Client: The site on DndE, a bacterial DNA sulfur modification protein, is largely oily helix surface with charged and polar groups mixed in. How does a minibinder cover the one while accommodating the other?

Target sequence: MIGAPVETVRVNELGKRHLSTLKRRTGIKNWNVICRWALCLSLADPSRPPVIDKGNWSNVEMSWSTFAGQYRELYALVLQARCQQDGFEGGQEVLAEQFRLHLHRGLTNLVSREETRDLKGFLGLVAS

Starting binder: DDEDDDDEDDEDDEDETSATNTNDEVDDTQDLLLEIREFRILRKVVRKAAREIDKGNKKFKKFFKRLIKVLVKILKSLIKRLKKQ

Predicted complex (target, then binder):
């Protein structure tokens, strides 16, 4: 059984600002949906994600189960596949760090894209 | 050999005998659309990783192949649900 990369999914203050903006723009009610999309877009980006500010965690947090919903193992497995592609030899600590980096890079990328101006654009973001 | 393995699909679709669904919610359709697009991204991520990992390791080959198969099955199920809407 593949364990969760983190027990608790947290975002820093910048991540919270991006989540708030994206929720307002798209009307998507649940932050876990936006967070999953952030992870997916970051995993698809070929560059390695930059470091983040770990000393400024916001009040936005959710369990891994809330984040992943019914696909608890799937997201962990896809992250593991990306880590193997990047040449990281994985322990739990490496998976946790990579999850946090990808989540936050993904939020930054989502908020800066023209397509995330509304729900229609958001739905079209991965069509191609 | 870097070929697409989508021919391994087991078309053993279980009949979801949800006899009558009286709720026709737009949120359900939007959720399905979001999930379908999400898993298409994940499948692309896994396929790229599979092409770039050292192919001499049979365990990694099996891992990626199984993960791609799971993603394909999820996508087929979601698309089938969307078509029933």
């Amino acid at each position: 059984m593949i364990g969760a990369p983190v027990e608790t999914v947290r975002v820093n203050e910048l991540g919270k600002r991006h989540l708030s903006t994206l929720k307002r723009r798209t009307g998507i009610k649940n932050w876990n949906v936006i967070c999953r999309w952030a992870l997916c877009l970051s995993l698809a980006d070929p560059s390695r994600p930059p470091v983040i500010d770990k000393g400024n965690w916001s009040n936005v947090e959710m369990s891994w189960s809330t984040f992943a919903g019914q696909y608890r193992e799937l997201y962990a497995l896809v992250l593991q596949a990306r880590c193997q592609q990047d040449g990281f030899e994985g322990g739990q600590e490496v998976l946790a760090e990579q999850f946090r980096l990808h989540l936050h890079r993904g939020l930054t990328n989502l908020v800066s894209r023209e397509e995330t101006r509304d729900l229609k654009g958001f739905l079209g973001l991965v069509a191609s | 050999d870097d070929e697409d393995d989508d021919d391994e699909d087991d078309e053993d679709d279980e009949d979801e005998t949800s006899a009558t669904n009286t709720n026709d919610e737009v949120d359900d359709t939007q959720d399905l659309l979001l999930e379908i697009r999400e898993f298409r991204i994940l499948r692309k991520v896994v396929r790229k990783a599979a092409r770039e990992i050292d192919k001499g390791n049979k365990k990694f080959k099996k891992f990626f192949k199984r993960l791609i198969k799971v993603l394909v099955k999820i996508l087929k199920s979601l698309i089938k649900r969307l078509k029933k809407q």

Consultant: We can take it round by round, each time changing the running best binder. Every structure and every shift in binding here is computed, and none is confirmed by measurement.

Client: Take aspartate in place of Glu38 and tyrosine in place of Leu67. Glu38, in the first helix, salt-bridges target Arg36 and hydrogen-bonds to Tyr75; Leu67, in the second, contacts target Leu77 and Val78. Would this variant beat the start?

Consultant: Probably not; it is predicted to fall short, with no reliable docking. Shorter reach or aromatic crowding could be responsible.

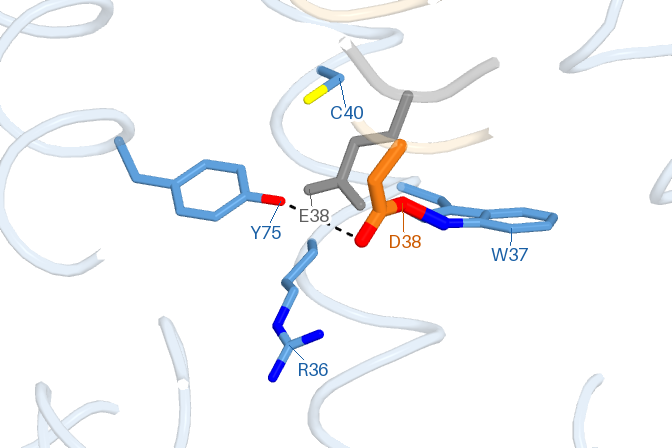
Aspartate in place of Glu38 near target Arg36 and Tyr75, with the old side chain gray, the new orange and target residues blue. In every panel, a dashed line is a polar contact in that particular model; the text follows the consensus of the predictions, so the two can differ.

Client: Does histidine in place of both Arg37 and Phe64 damage binding? Arg37 lies against target Trp37, Leu123 and Val126, and Phe64 against Ala81.

Consultant: It does; predicted binding suffers, and placement becomes uncertain. Polar rings may suit these nonpolar neighbors poorly.

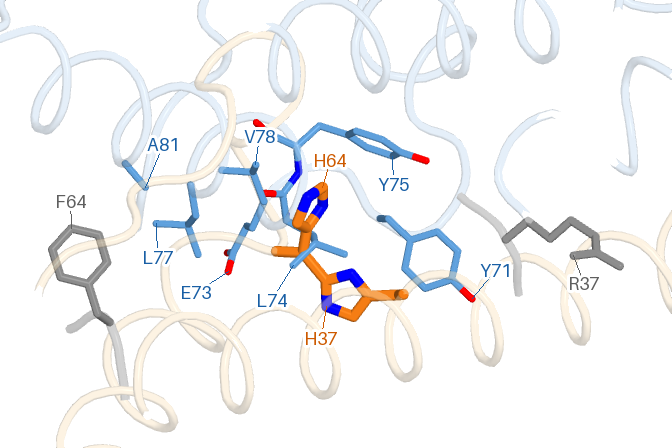
Histidine in place of Arg37 and Phe64, overlaid on the earlier pose, with target Leu77, Val78 and Ala81.

Client: How does alanine in place of both Thr20 and Leu42 compare? Loop residue Thr20 has no stable contact; Leu42 meets target Cys40, Tyr75 and Val78.

Consultant: It is expected to bind worse, with no clear docking. Shrinking Leu42 plausibly leaves a hollow, though it isn't changed alone.

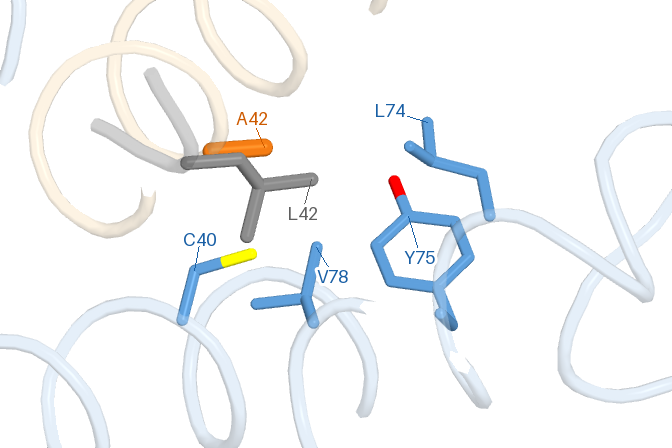
Alanine in place of Leu42, near target Cys40, Tyr75 and Val78.

Client: Would phenylalanine in place of Leu33, asparagine in place of Phe39 and leucine in place of Ile41 win? Leu33 lacks steady contacts, Phe39 touches target Tyr71 and Leu74, and Ile41 touches Trp37, Cys40 and Val126.

Consultant: Probably not; the prediction is weaker and the placement unresolved. Losing Phe39's oily ring is one possible cause.

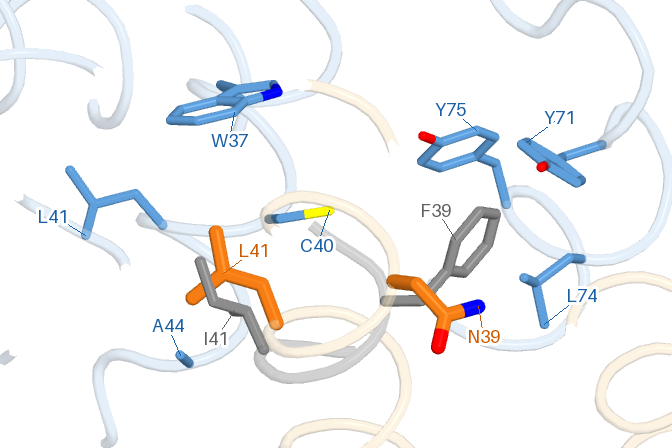
Leucine in place of Ile41 and asparagine in place of Phe39, near target Trp37, Cys40, Tyr71 and Leu74.

Client: Is binding hurt by tryptophan in place of that same Phe39, with methionine in place of Lys48, which grazes target Pro46 and Gln85?

Consultant: Yes, in the prediction, and no dependable arrangement emerges. Position 39 may need a particular size as well as oiliness, but both its variants involve other changes.

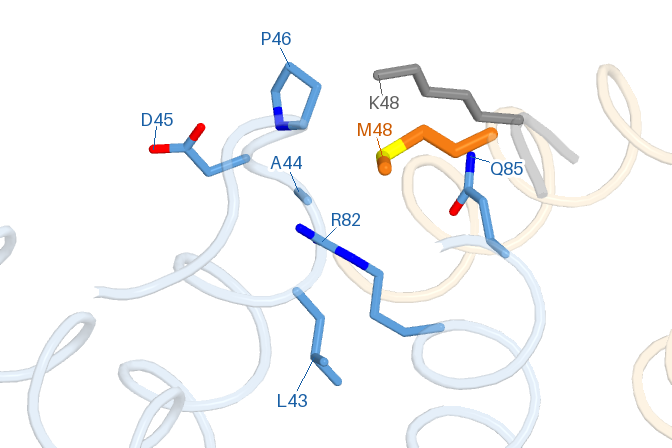
Methionine in place of Lys48, near target Pro46 and Gln85.

Client: What follows from leucine in place of Ile53 and proline in place of Leu71? Loop residue Ile53 rests on target Gln84 and Gln85, and Leu71 on Leu74.

Consultant: Worse predicted binding, without a settled position. Proline lacks the backbone hydrogen a helix needs, so it may disrupt the second helix.

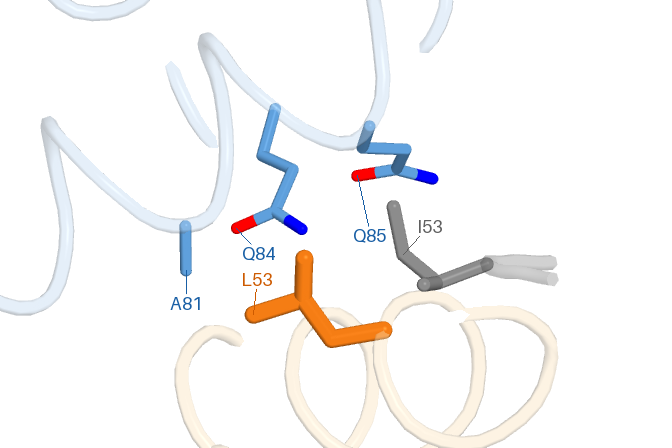
Leucine in place of Ile53, near target Gln84 and Gln85.

Client: Would valine in place of Arg37, tyrosine in place of Phe60 and methionine in place of Phe63 do better? Arg37 adjoins target Trp37, Phe60 meets Gln84, and Phe63 meets Leu77 and Ala81.

Consultant: Probably not; it falls short in the modelling. With no trustworthy complex, contacts can't explain why.

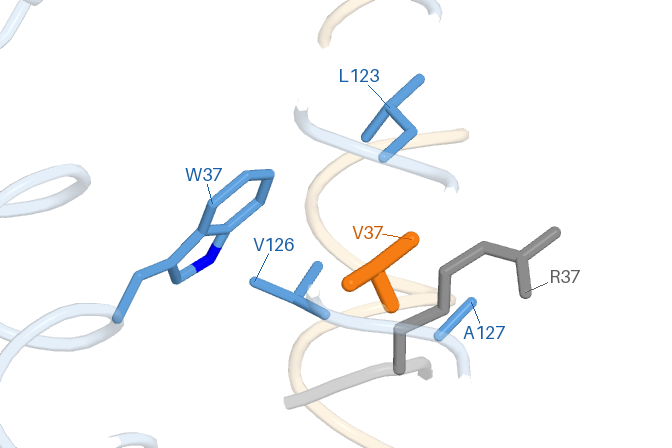
Valine in place of Arg37, near target Trp37, Leu123 and Val126.

Client: Assess aspartate in place of Leu34, which contacts target Phe122 and Leu123, with tyrosine in place of that same Phe63. Any damage?

Consultant: Yes, computed binding suffers and docking is unclear. Burying a charge against oily residues is a likely cost. The starting design remains the running best.

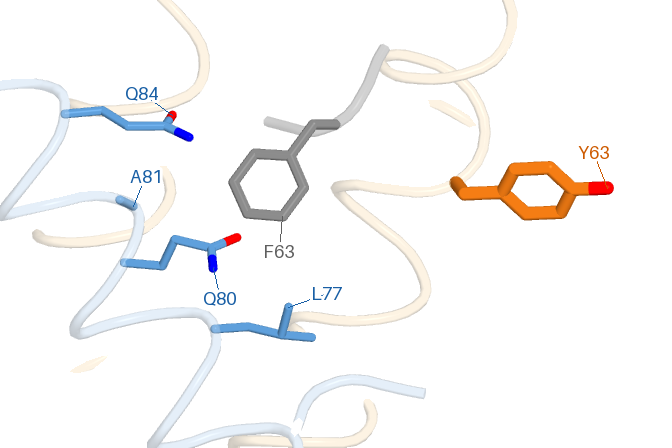
Tyrosine in place of Phe63, overlaid on the earlier pose, near target Leu77 and Ala81.

Client: How about serine in place of Asp13, a loop residue without steady contacts, and arginine in place of Val70, which brushes target Leu74?

Consultant: It is predicted to bind better and becomes the running best. Arg70 salt-bridges target Glu73 and lies against Leu74, while Ser13 stays uninvolved. Arginine's oily stem and charged tip probably suit this border.

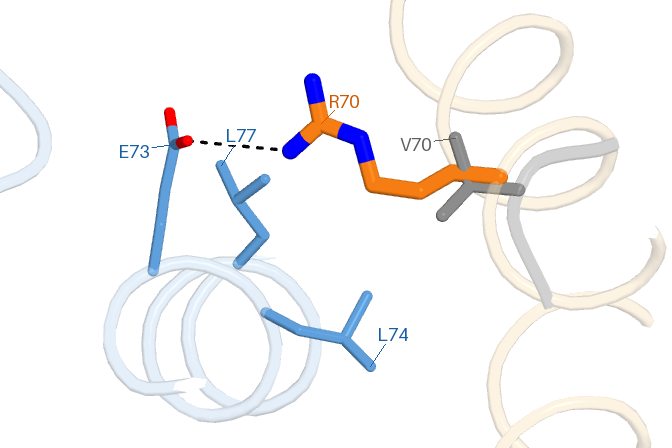
Arginine in place of Val70, near target Glu73 and Leu74.

Client: Would asparagine in place of Leu34, threonine in place of Glu38 and tyrosine in place of Leu67 beat that? They currently contact, respectively, target Trp37, Phe122 and Leu123; Arg36 and Tyr75; and Leu77 and Val78.

Consultant: Probably not; it is predicted to fall far short, with no credible placement. A polar residue at 34 and tyrosine at 67 are both repeat suspects.

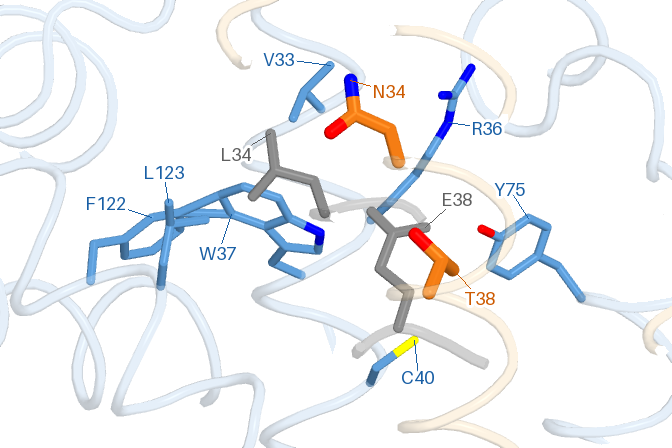
Threonine in place of Glu38 and asparagine in place of Leu34, near target Arg36, Trp37, Phe122 and Leu123.

Client: Do serine in place of Glu14 and glycine in place of Arg37 harm binding? Glu14 has no stable contact; Arg37 leans on target Trp37 and Leu123, hydrogen-bonding to the latter's backbone.

Consultant: They don't; predicted binding improves greatly, and both carry forward. Ser14 makes no lasting contact and Gly37 only skims the target, but binder Leu34 gains target Val33 and binder Arg40 gains Val126. Removing the side chain may let the helix settle closer, as histidine and valine might not, though glycine's effect isn't isolated.

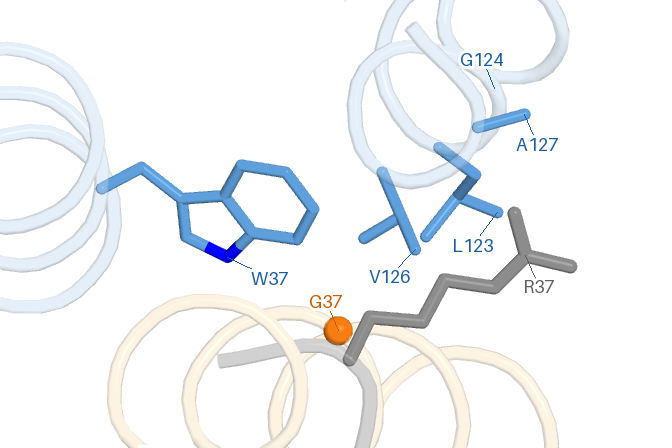
Glycine in place of Arg37, near target Trp37, Leu123 and Val126.

Client: How do aspartate in place of Glu3 and isoleucine in place of Val45 compare? Glu3 lacks steady contacts; Val45 meets target Leu43, Ala44 and Val78.

Consultant: Binding is computed to be worse. Asp3 stays uninvolved, while Ile45 adds target Cys40. The extra carbon may crowd an already filled space.

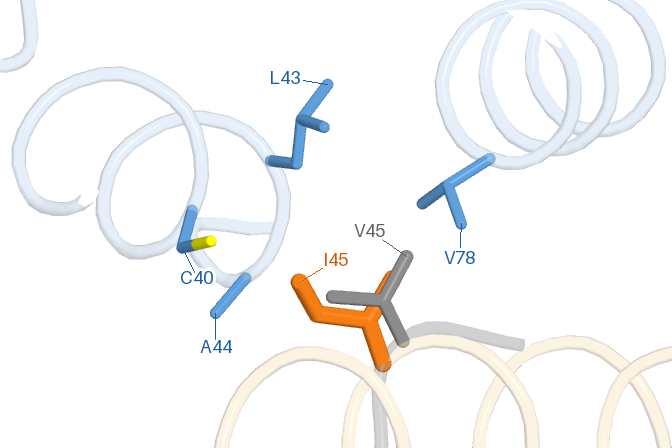
Isoleucine in place of Val45, near target Cys40, Leu43, Ala44 and Val78.

Client: Would arginine in place of Asn57, leucine in place of Phe60 and tyrosine in place of Phe64 come out ahead? Loop residue Asn57 has no steady partner, Phe60 touches target Gln84, and Phe64 touches Ala81.

Consultant: Most likely, yes; the predicted gain makes this the running best. Arg57 grazes target Gln84, the other two keep their partners, and some packing disappears elsewhere. The contacts don't explain the gain.

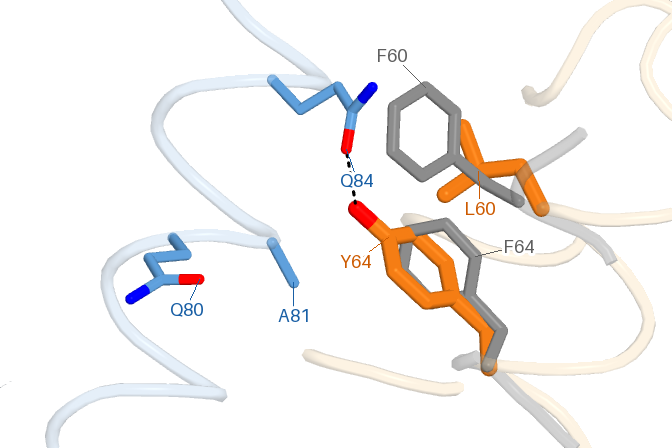
Tyrosine in place of Phe64 and leucine in place of Phe60, near target Ala81 and Gln84.

Client: Is there harm in glycine in place of Leu33, valine in place of Leu34 and tryptophan in place of Leu42? Leu33 now touches target Leu123; Leu34 touches Ile28, Val33, Trp37, Phe122 and Leu123; Leu42 touches Cys40, Tyr75 and Val78.

Consultant: Yes, predicted binding suffers badly, and docking is unresolved. Two oily side chains shrink, and tryptophan may overfill the space at 42.

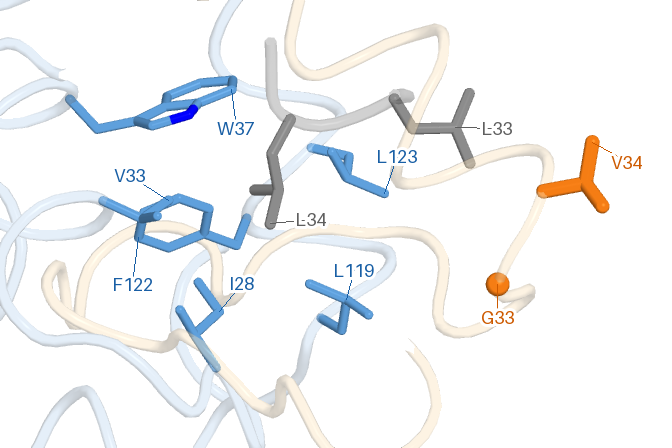
Valine in place of Leu34 and glycine in place of Leu33, overlaid on the earlier pose, near target Trp37, Phe122 and Leu123.

Client: And valine in place of that same Leu34, with threonine in place of Ala49, which brushes target Ala81 and Gln85?

Consultant: It binds worse in the prediction. Thr49 hydrogen-bonds to target Gln85 and Ala81's backbone, but Val34 loses Ile28, Val33 and Phe122. Leucine's reach probably matters more than those new bonds.

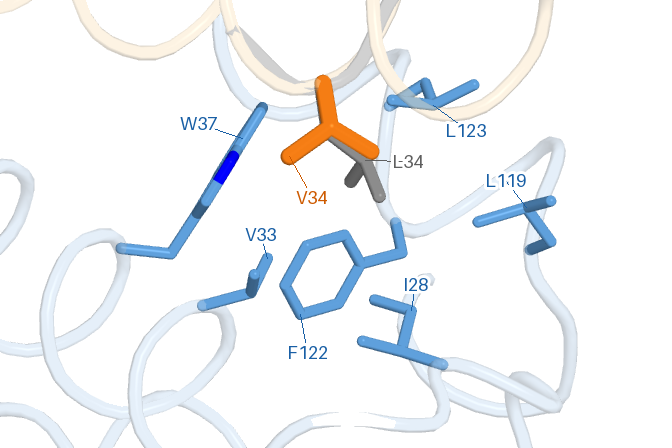
Valine in place of Leu34, near target Ile28, Val33, Trp37 and Phe122.

Client: Would alanine in place of Glu38 and glycine in place of Ala49 win? Glu38 still bonds to target Arg36 and Tyr75, and Ala49 lightly touches Ala81 and Gln85.

Consultant: Probably not; they are predicted to be about even, so the running best stays. Ala38 retains only target Trp37, and Gly49 skims Gln85. Other contacts come and go, and new hydrogen bonds from binder Lys44 and Arg57 to the target backbone may compensate. The salt bridge appears dispensable here.

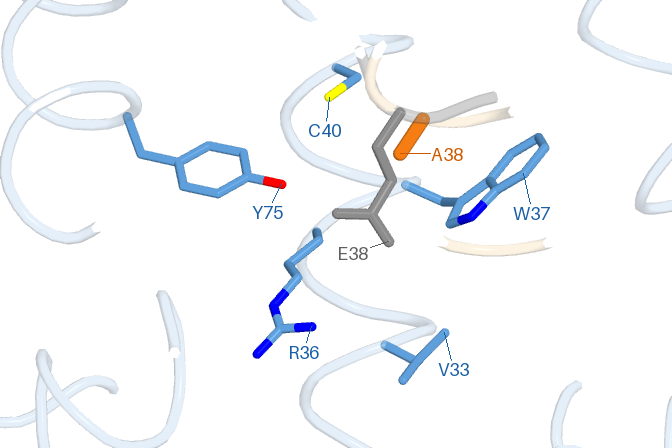
Alanine in place of Glu38, near target Arg36, Trp37 and Tyr75.

Client: Do glutamate in place of Lys44, which grazes target Ser128, and tyrosine in place of Phe63, which rests on Leu77, damage binding?

Consultant: They don't; modelled binding is stable, and neither is kept. Glu44 loses touch and Tyr63 only brushes target Leu77, while binder Glu38 and Glu52 gain packing. This tolerance suggests Asp34 was the larger problem when Tyr63 appeared earlier.

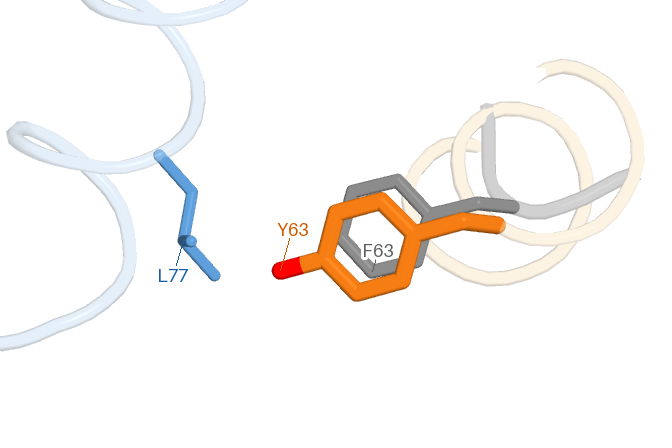
Tyrosine in place of Phe63, near target Leu77.

Client: How do aspartate in place of Glu38, leucine in place of Val45 and lysine in place of Leu71 compare? Glu38 bonds to target Arg36 and Tyr75; Val45 meets Leu43, Ala44 and Val78; Leu71 meets Leu74.

Consultant: Predicted binding is far worse, with no reliable placement. Crowding at 45 and a charge against target Leu74 are both plausible causes.

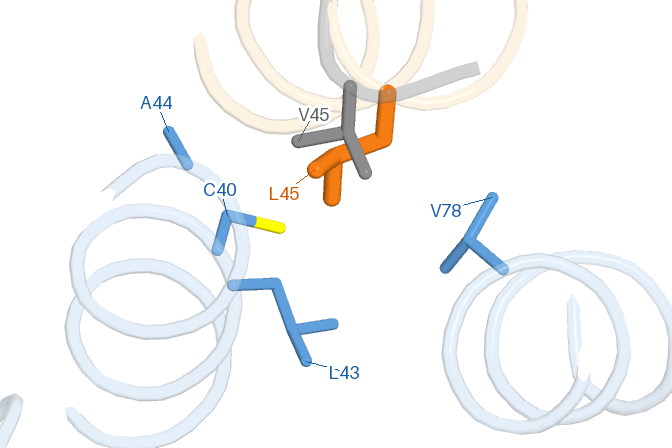
Leucine in place of Val45, near target Leu43, Ala44 and Val78.

Client: Which design is best overall?

Consultant: The one carrying Ser13, Ser14, Gly37, Arg57, Leu60, Tyr64 and Arg70. It is predicted to bind far better than the start, with a confidently modelled interface.

Final binder: DDEDDDDEDDEDSSDETSATNTNDEVDDTQDLLLEIGEFRILRKVVRKAAREIDKGRKKLKKFYKRLIKRLVKILKSLIKRLKKQ

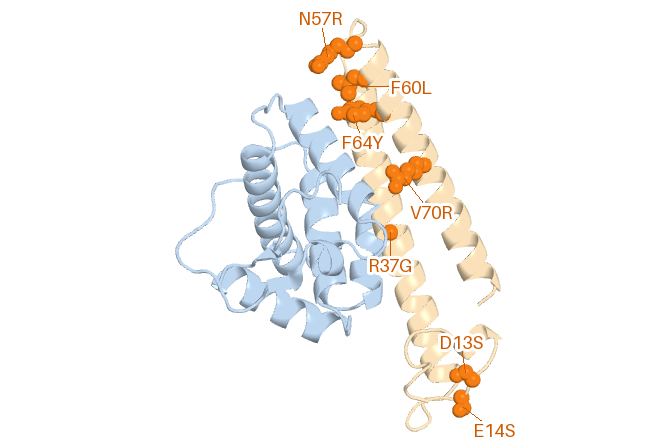
The final complex, target pale blue and binder pale orange, with side chains that differ from the start as orange spheres.

Client: So what does this target want?

Consultant: The predictions favor closely fitted oily side chains. On the binder's first helix, that means leucine at 34 for the target patch around Trp37 and Phe122, phenylalanine at 39 for Tyr71 and Leu74, and Ile41, Leu42 and a compact Val45 around Cys40 and Val78. Glycine at 37 appears to make room.

On the second helix, they favor leucines at 67 and 71 against target Leu77 and Leu74, and arginine at 70 reaching Glu73. Positions 38 and 63 show some tolerance.

They disfavor polar or shorter residues at 34, extra bulk at 45, large size shifts at 42, tyrosine at 67, and proline or charge at 71. Since every round combines changes, each preference remains an inference.